Student: The target is a surface-adhesin protein E-like domain-containing protein from Pseudomonadota.

Target sequence: MNKHLLALLLALGCGPALADWVRISTSETSVFYIDSAIPPKVGSNVMVWILRDHSAPQVGAGGPFASSKDQIEIDCAGRRVRRIYSSDHPQAMGKGKMVHSEHGPMSWNLAGPNTIVKRIVDMACLQS

Starting nanobody sequence: QVQLAETGGGLVQPGGARTLSCAASESIIGLYPIGWYRQAPGKPRELVAEITSDGSTNYGDSLKGRFTISRDNAANTVNLQMNNLAPEDTALYYCNARRNVYVFRTEYWGQGTQVTVSS

Predicted structure:
């Protein structure tokens, strides 16, 4: 076996990185997770992924779905957020082929006290 | 939990008119975007008309002028006036409400009301 090929195989022995979903809240309809792999800030802003696992089957424009992913932009200095992207998935935990997506951005929302958005901002902005 | 109920469907002759009504279980009509969608057999669900909280309206292609969406905040209803109906307008018509809870989208759908335009 070639020494260069063996070294290359060892360097590529790790599988693809998967999102590390960390539970952050539960609502009446969904369990919320954040991807713990939070990228560095760009200016005062950071992008995070949120996963919502729905407790009951949902039906939307793309058909049935069980979970949703949301890409959220956070302005850490202003403590406000906006959704950049969302997608719906037929299985729990973002599994299965996406059945629907929407692109943003939506308008900025302030992170009010005692809200899941405040928790998201706190986690994302303290870690970067 | 928002519940939506459609009424006003039925059999219509070509060239006829019909008004569909969407009633909401909560006082939401002026607060959320409300829309009408339709699905003909074997076809994907498509936008017919939408009215946003600020009163702006959007229509599916080629439906403006024949179809008019309006809201009645006191009655908590959104209405779709359909004129000059043709067989291609035969479909199950659904009411939809889109609520953003902060940045998270939630959609509510009615059960649908059938409009059938006879040839």
């Amino acid at each position: 076996m070639n020494k260069h090929l063996l070294a290359l195989l060892l360097a590529l022995g790790c599988g693809p990185a998967l999102a590390d979903w960390v539970r952050i809240s539960t609502s009446e309809t969904s369990v919320f997770y954040i991807d713990s792999a939070i990228p560095p800030k760009v200016g005062s802003n950071v992008m995070v992924w949120i996963l919502r696992d729905h407790s009951a089957p949902q039906v939307g424009a793309g058909g049935p779905f069980a979970s949703s992913k949301d890409q959220i932009e956070i302005d850490c200095a202003g403590r406000r957020v906006r959704r950049i992207y969302s997608s719906d998935h037929p299985q729990a935990m973002g599994k299965g082929k996406m059945v629907h997506s929407e692109h943003g951005p939506m308008s900025w929302n302030l992170a009010g006290p005692n809200t899941i958005v405040k928790r998201i901002v706190d986690m994302a902005c303290l870690q970067s | 939990q928002v519940q939506l109920a459609e009424t006003g469907g039925g059999l219509v002759q070509p060239g006829g008119a019909r008004t569909l009504s969407c009633a909401a279980s909560e006082s939401i009509i002026g607060l959320y975007p409300i829309g009408w969608y339709r699905q003909a057999p074997g076809k994907p669900r498509e936008l017919v008309a939408e009215i946003t909280s600020d009163g702006s309206t959007n229509y599916g292609d080629s439906l403006k002028g024949r179809f008019t969406i309006s809201r009645d905040n006191a009655a908590n209803t959104v209405n779709l006036q359909m004129n000059n109906l043709a067989p291609e307008d035969t479909a199950l018509y659904y009411c939809n409400a889109r609520r953003n809870v902060y940045v998270f989208r939630t959609e509510y759908w009615g059960q649908g009301t059938q409009v059938t335009v006879s040839s």

The structures and outcomes we discuss are a model's predictions, plausible but unconfirmed by measurement.

Numbering each chain sequentially, what do the nanobody's CDR3 mutations Y102G and F104L do in the first trial?

Tutor: They are predicted to be deleterious. Binder Y102 rests against target T115, I116 and V117, while F104 sits among target F32, I50, R52, D70 and I120. The variant has no reliable pose, perhaps because removing both rings leaves this largely hydrophobic surface poorly covered. The starting design remains the parent sequence, on which the next trial builds.

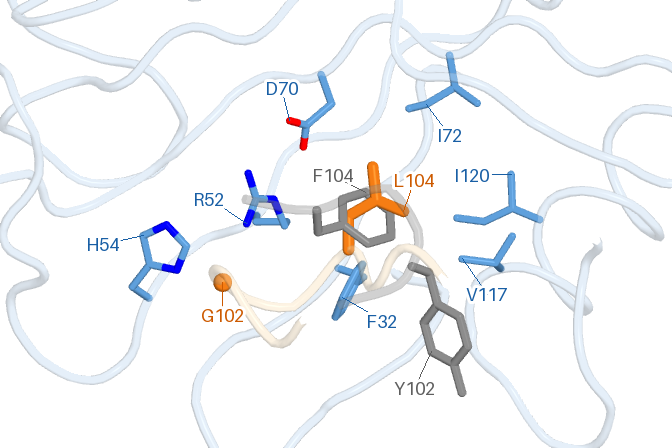
Binder F104L and Y102G near target F32, R52, V117 and I120, with old side chains gray, new ones orange and target residues blue. In every panel, a dashed line is a polar contact in that particular model; a bond that most other predictions lack is treated as absent in the text.

Student: Trial 2 combines N100L, Y102L and V103E in CDR3. How does it fare?

Tutor: Computed binding goes down, so the parent sequence stays. Binder N100 ordinarily hydrogen-bonds to target R83, and V103 nestles against target I72, V81, R82 and N109. The variant cannot be placed with confidence. Leucine's side chain cannot hydrogen-bond, and glutamate brings charge to a partly greasy site, so either could contribute.

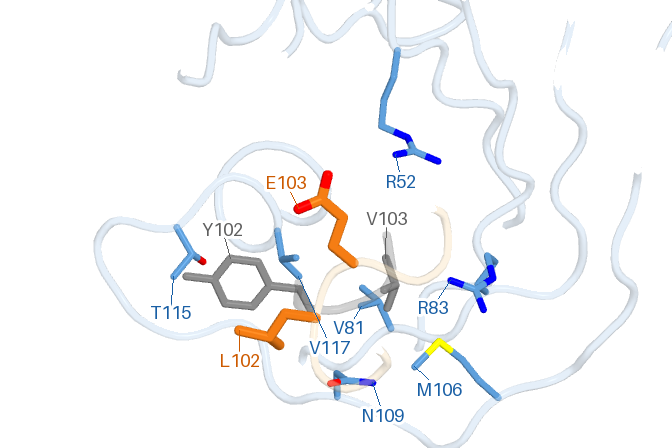
Binder Y102L and V103E, laid onto the earlier pose, near target V81, R83, T115 and V117.

Student: What about N100Y, V103I and R105Q in the same loop?

Tutor: That set is predicted to bind worse and is dropped. Binder R105 forms salt bridges with target D88 and E102, which neutral glutamine cannot reproduce. That is a plausible cost, but with no dependable pose I can't separate it from the added bulk at 100 and 103.

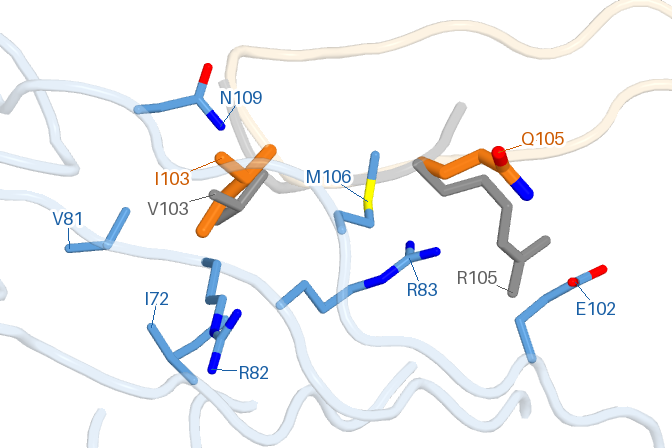
Binder V103I and R105Q with target I72, V81, R83 and E102.

Student: Trial 4 makes P33K in CDR1, with Y102N and E107I in CDR3. What happens?

Tutor: Computed binding goes up sharply, and this becomes the parent sequence. Binder P33 has no steady contact, whereas K33 forms a salt bridge with target E102. Binder E107 sits close to that same acid, while I107 lies against target F65. The smaller N102 still touches target T115 and V117. Trading repulsion for attraction probably helps, though no mutation can take the credit alone.

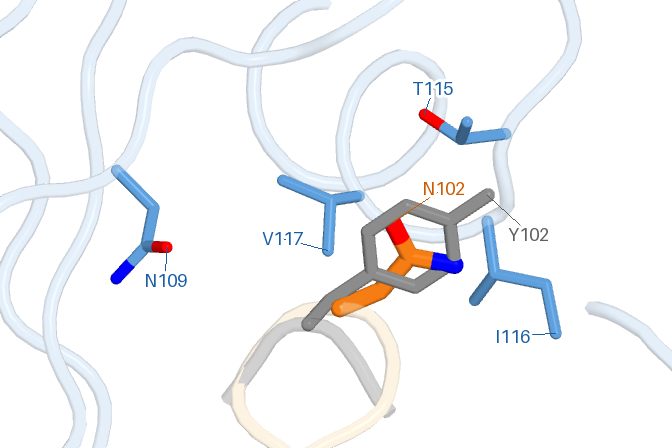
Binder Y102N beside target N109, T115, I116 and V117.

Student: And R98L with V103Y, both in CDR3?

Tutor: The pair is computed to be strongly unfavorable and is not kept. Binder R98 only grazes the target's V59 to A61 loop, and L98 hardly reaches target E102. Y103 keeps the backbone hydrogen bond to target R83 and adds a bond to the backbone of target L110. However, binder N100 loses its packing against target M106, as does R105 against target R83 and E102. The large ring may be displacing its neighbors.

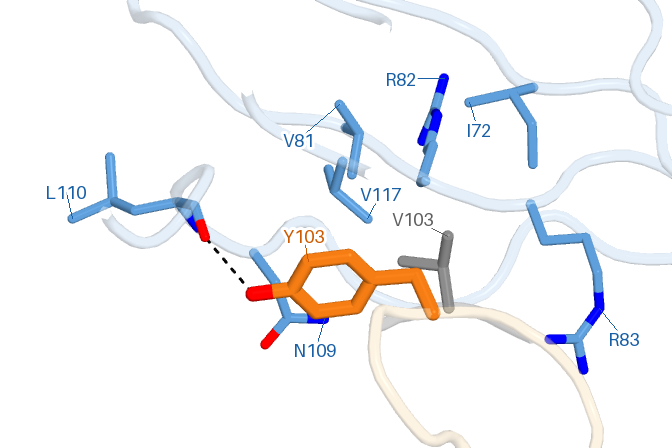
Binder V103Y among target V81, R83, N109, L110 and V117.

Student: Trial 6 pairs S53R in CDR2 with R98N. What is the prediction?

Tutor: It is predicted to be beneficial, and both mutations join the parent sequence. Position 53 has no steady target contact before or after, and N98 gives up arginine's faint touch on the target loop. Elsewhere, binder Y32 gains a hydrogen bond to target E102. The mutated residues' own contacts don't explain the gain, so it may be indirect.

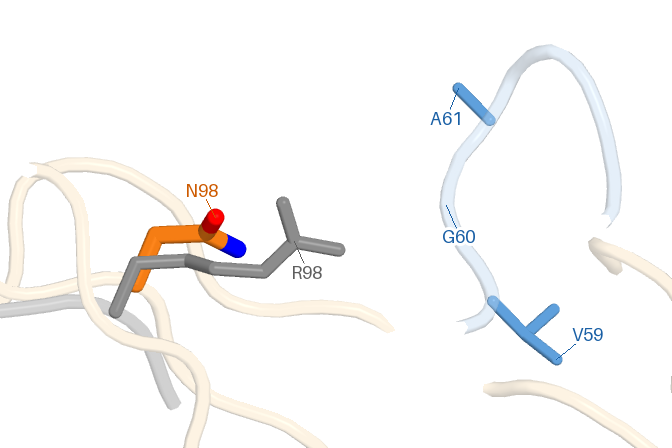
Binder R98N near target V59, G60 and A61.

Student: How do N98K and V103S do in trial 7?

Tutor: They are expected to hurt badly, so the parent sequence stands. Binder N98 has no regular partner, but V103 contacts target I72, V81, R82, M106 and N109. Polar serine may suit that patch poorly. No trustworthy pose emerges, which leaves the lysine's role open.

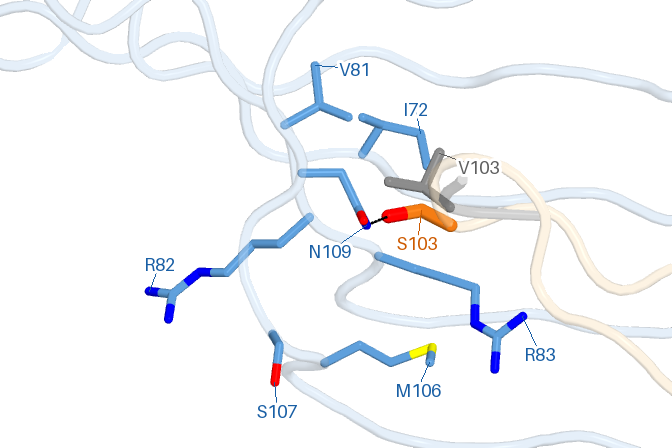
Binder V103S with target I72, V81, M106 and N109.

Student: What if V103S comes with I107D instead?

Tutor: This variant is also predicted to bind far worse and is discarded. Its placement is uncertain, but it removes two hydrophobic side chains, the valine beside target I72 and V81 and the isoleucine against target F65. Aspartate may also restore the repulsion from target E102 seen in the starting design.

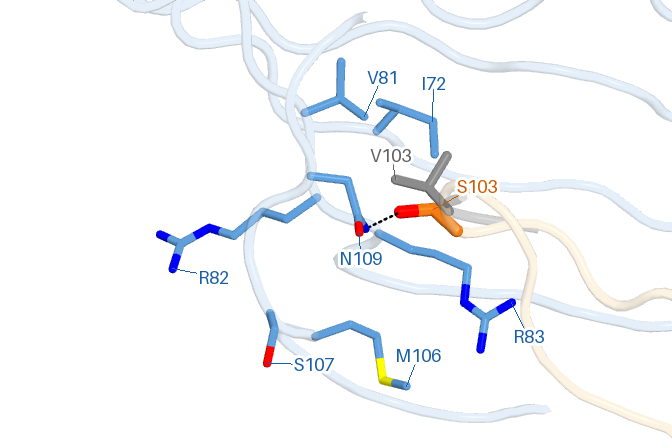
Binder V103S beside target I72, V81, R82 and R83.

Student: Trial 9 makes N102G and I107E. Where does that lead?

Tutor: Computed binding falls steeply, and neither mutation is kept. In the parent sequence, binder N102 touches target V117 and I107 touches target F65. The variant settles into no clear pose. Glycine could make CDR3 too flexible, and glutamate returns a negative charge to a position that can approach target E102.

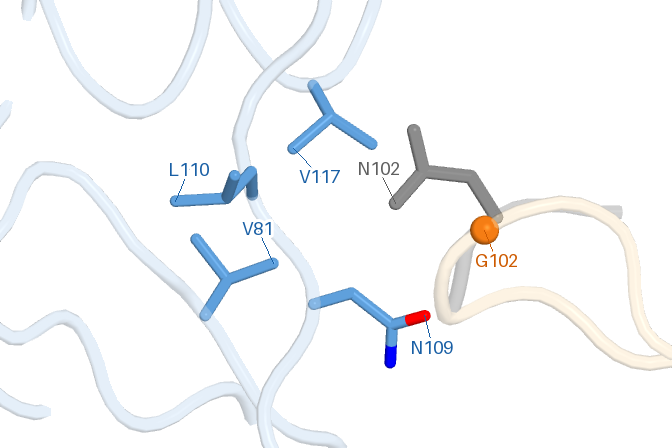
Binder N102G near target V81, N109, L110 and V117.

Student: What comes of N100Y together with F104L?

Tutor: They are predicted to be strongly deleterious, leaving the parent sequence unchanged. Tyrosine may not fit where binder N100 meets target R83 and M106, and leucine may underfill the F104 site around target F32, I50 and I120. Both ideas are inferences, since the variant lacks a credible pose and neither mutation is tried alone.

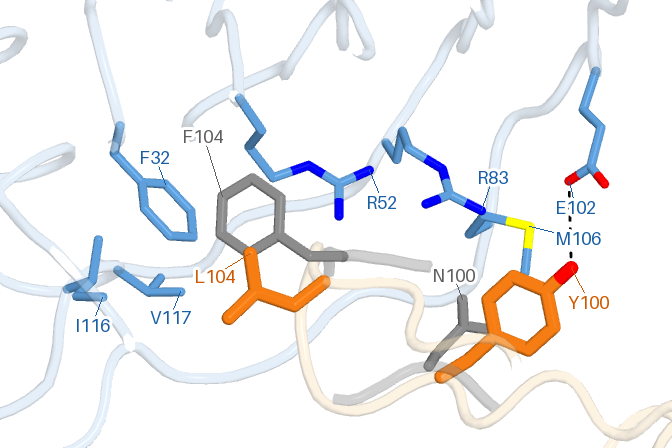
Binder F104L and N100Y with target F32, R52, R83 and M106.

Student: Trial 11 combines Y32H in CDR1 with I107D. How does it compare?

Tutor: It is computed to be highly unfavorable and is set aside. Binder Y32 hydrogen-bonds to target E102, which the shorter histidine scarcely reaches. D107 loses isoleucine's contact with target F65 and finds no steady replacement. Packing also disappears between binder Y37 and target V59, and between binder R105 and target R83, so the cost may be spread across the interface.

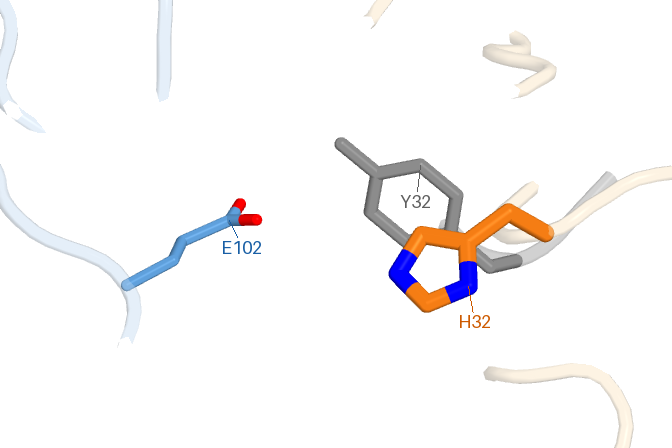
Binder Y32H beside target E102.

Student: And N100D with V103A, in trial 12?

Tutor: This pair is expected to help, and it gives the new parent sequence. Binder D100 makes a salt bridge with target R83 where asparagine makes a hydrogen bond. A103 keeps the backbone bond to R83 and the contact with target N109, but gives up valine's other packing. Binder F104 now reaches target I72, and Y32 touches target M106 and hydrogen-bonds to R83, although N102 loses target V117. The charge pair may drive the gain, or alanine may let its neighbors settle closer.

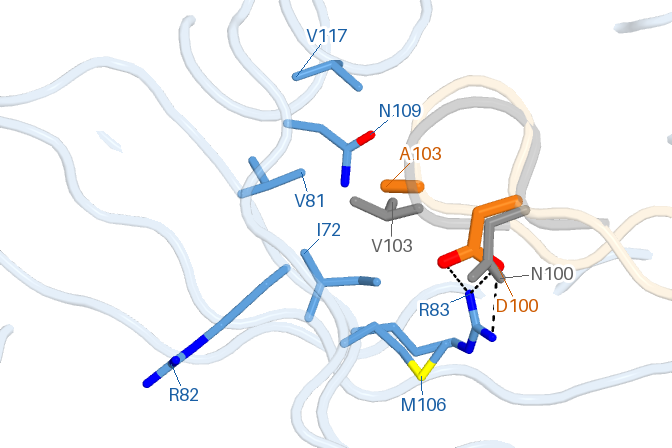
Binder V103A and N100D among target I72, R83, M106 and N109.

Student: What do D100Y, A103W and R105N do together?

Tutor: Predicted binding drops a long way, so the parent sequence is retained. The mutations remove the charges that pair binder D100 with target R83, and binder R105 with target D88 and E102. Tryptophan probably also crowds the space that alanine occupies. Without a convincing pose, I can't divide the blame.

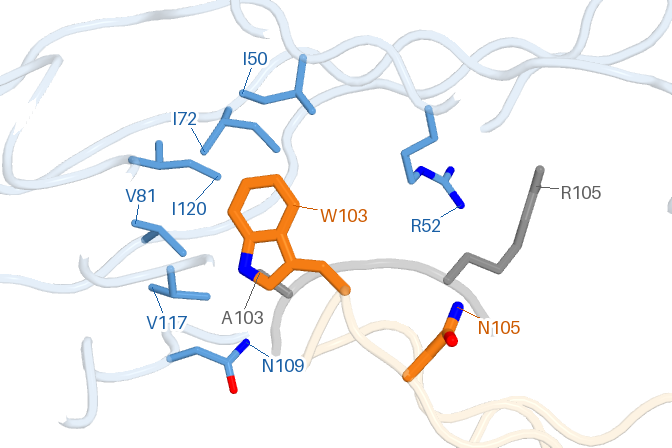
Binder A103W and R105N with target R52, I72, V81 and N109.

Student: Trial 14 brings E50L in CDR2, plus F104Y and I107M. What is the result?

Tutor: The set is predicted to be very deleterious and is not carried forward. Binder E50 only brushes target A61, and I107 now only skims target V59 and F65. F104, by contrast, is surrounded by target F32, I50, R52, D70, I72, I116 and I120. Burying a hydroxyl there could be costly, but there is no reliable pose to support that, and the other mutations may matter.

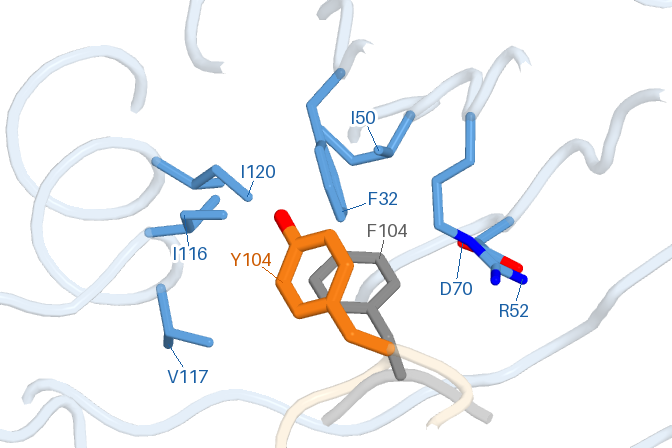
Binder F104Y among target F32, I50, R52, D70, I116 and I120.

Student: How about two leucines, R105L and I107L?

Tutor: They are expected to hurt greatly and are dropped. The nanobody adopts a different pose. L105 lies against target I72, V81 and N109, and L107 makes a backbone hydrogen bond with target S107. Arginine's salt bridges to target D88 and E102 are gone, as is its backbone bond to target R52, which suggests that these help hold CDR3 in register.

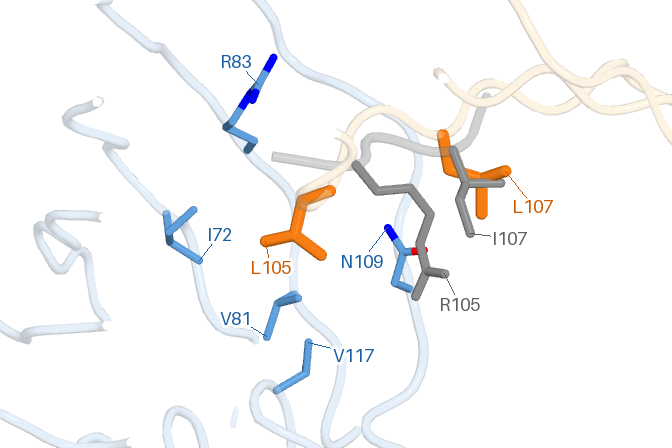
Binder R105L and I107L, with the old binder laid onto the new pose, near target I72, V81 and N109.

Student: Trial 16 makes N98K and A103S. What follows?

Tutor: Computed binding goes down markedly, and the parent sequence holds. Binder K98 gains a salt bridge with target E102, and S103 hydrogen-bonds to target N109 while keeping the backbone bond to R83. Yet binder K33 loses its own bridge to E102, and framework residues Y37 and L47 lose packing against target V59 and A61, respectively. The lysines may compete for one acid, so a new bond need not be a net gain.

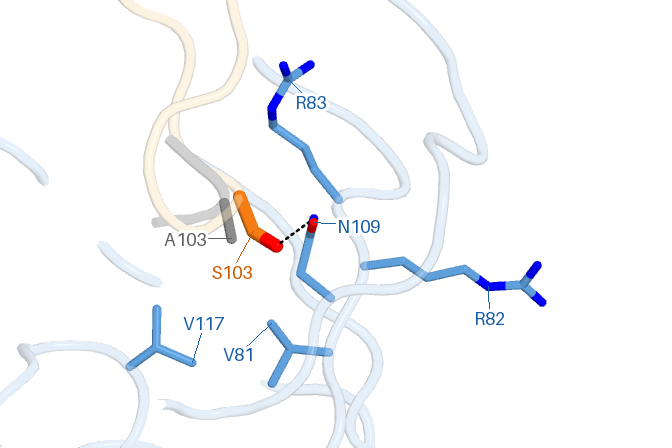
Binder A103S beside target V81, R83 and N109.

Student: And if A103S is paired with I107D?

Tutor: That combination is predicted to bind much worse and is not kept. Binder S103 again hydrogen-bonds to target N109, but its backbone bond to target R83 is lost, and D107 has no stable contact. Binder Y32 also lets go of target R83, E102 and M106. Every variant with serine at 103 or aspartate at 107 fares poorly, although neither appears alone.

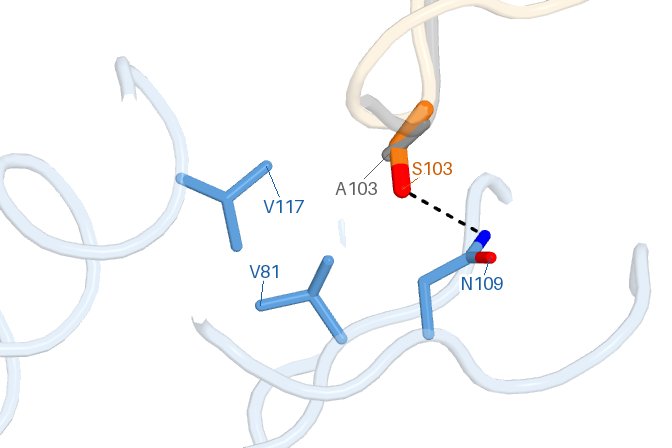
Binder A103S near target V81, N109 and V117.

Student: Which design is best overall?

Tutor: The one from trial 12, which is predicted to bind far better than the start. It carries P33K, S53R, R98N, N100D, Y102N, V103A and E107I, and its modelled interface is confident.

Final sequence: QVQLAETGGGLVQPGGARTLSCAASESIIGLYKIGWYRQAPGKPRELVAEITRDGSTNYGDSLKGRFTISRDNAANTVNLQMNNLAPEDTALYYCNANRDVNAFRTIYWGQGTQVTVSS

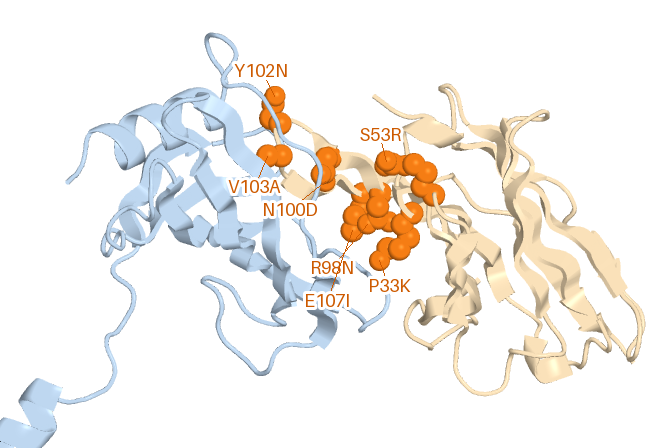
The whole final complex, with the target pale blue, the binder pale orange and side chains that differ from the start as orange spheres.

Student: So what does this target want from a binder?

Tutor: The predictions favor a CDR3 with a hydrophobic anchor flanked by matched charges. Binder F104 fills the site around target F32, I50, I72 and I120. R105 pairs with target D88 and E102, and D100 pairs with target R83. Position 103 suits a small nonpolar residue whose backbone can also bond to R83, while asparagine at 102 is enough to touch target T115.

In CDR1, they favor a lysine at 33 for target E102 and a tyrosine at 32 that links target R83 and E102. Framework residues Y37, L47 and W109 cover the target's V59 to A61 loop, and isoleucine is the favored residue at binder position 107.

The predictions disfavor an acid at 107, a bulky or polar residue at 103, leucine or tyrosine at 100, lysine at 98 alongside K33, and the replacements tried for F104 and R105. Because every trial changes several residues, these preferences are patterns across combinations, and the effect of each single mutation remains an inference.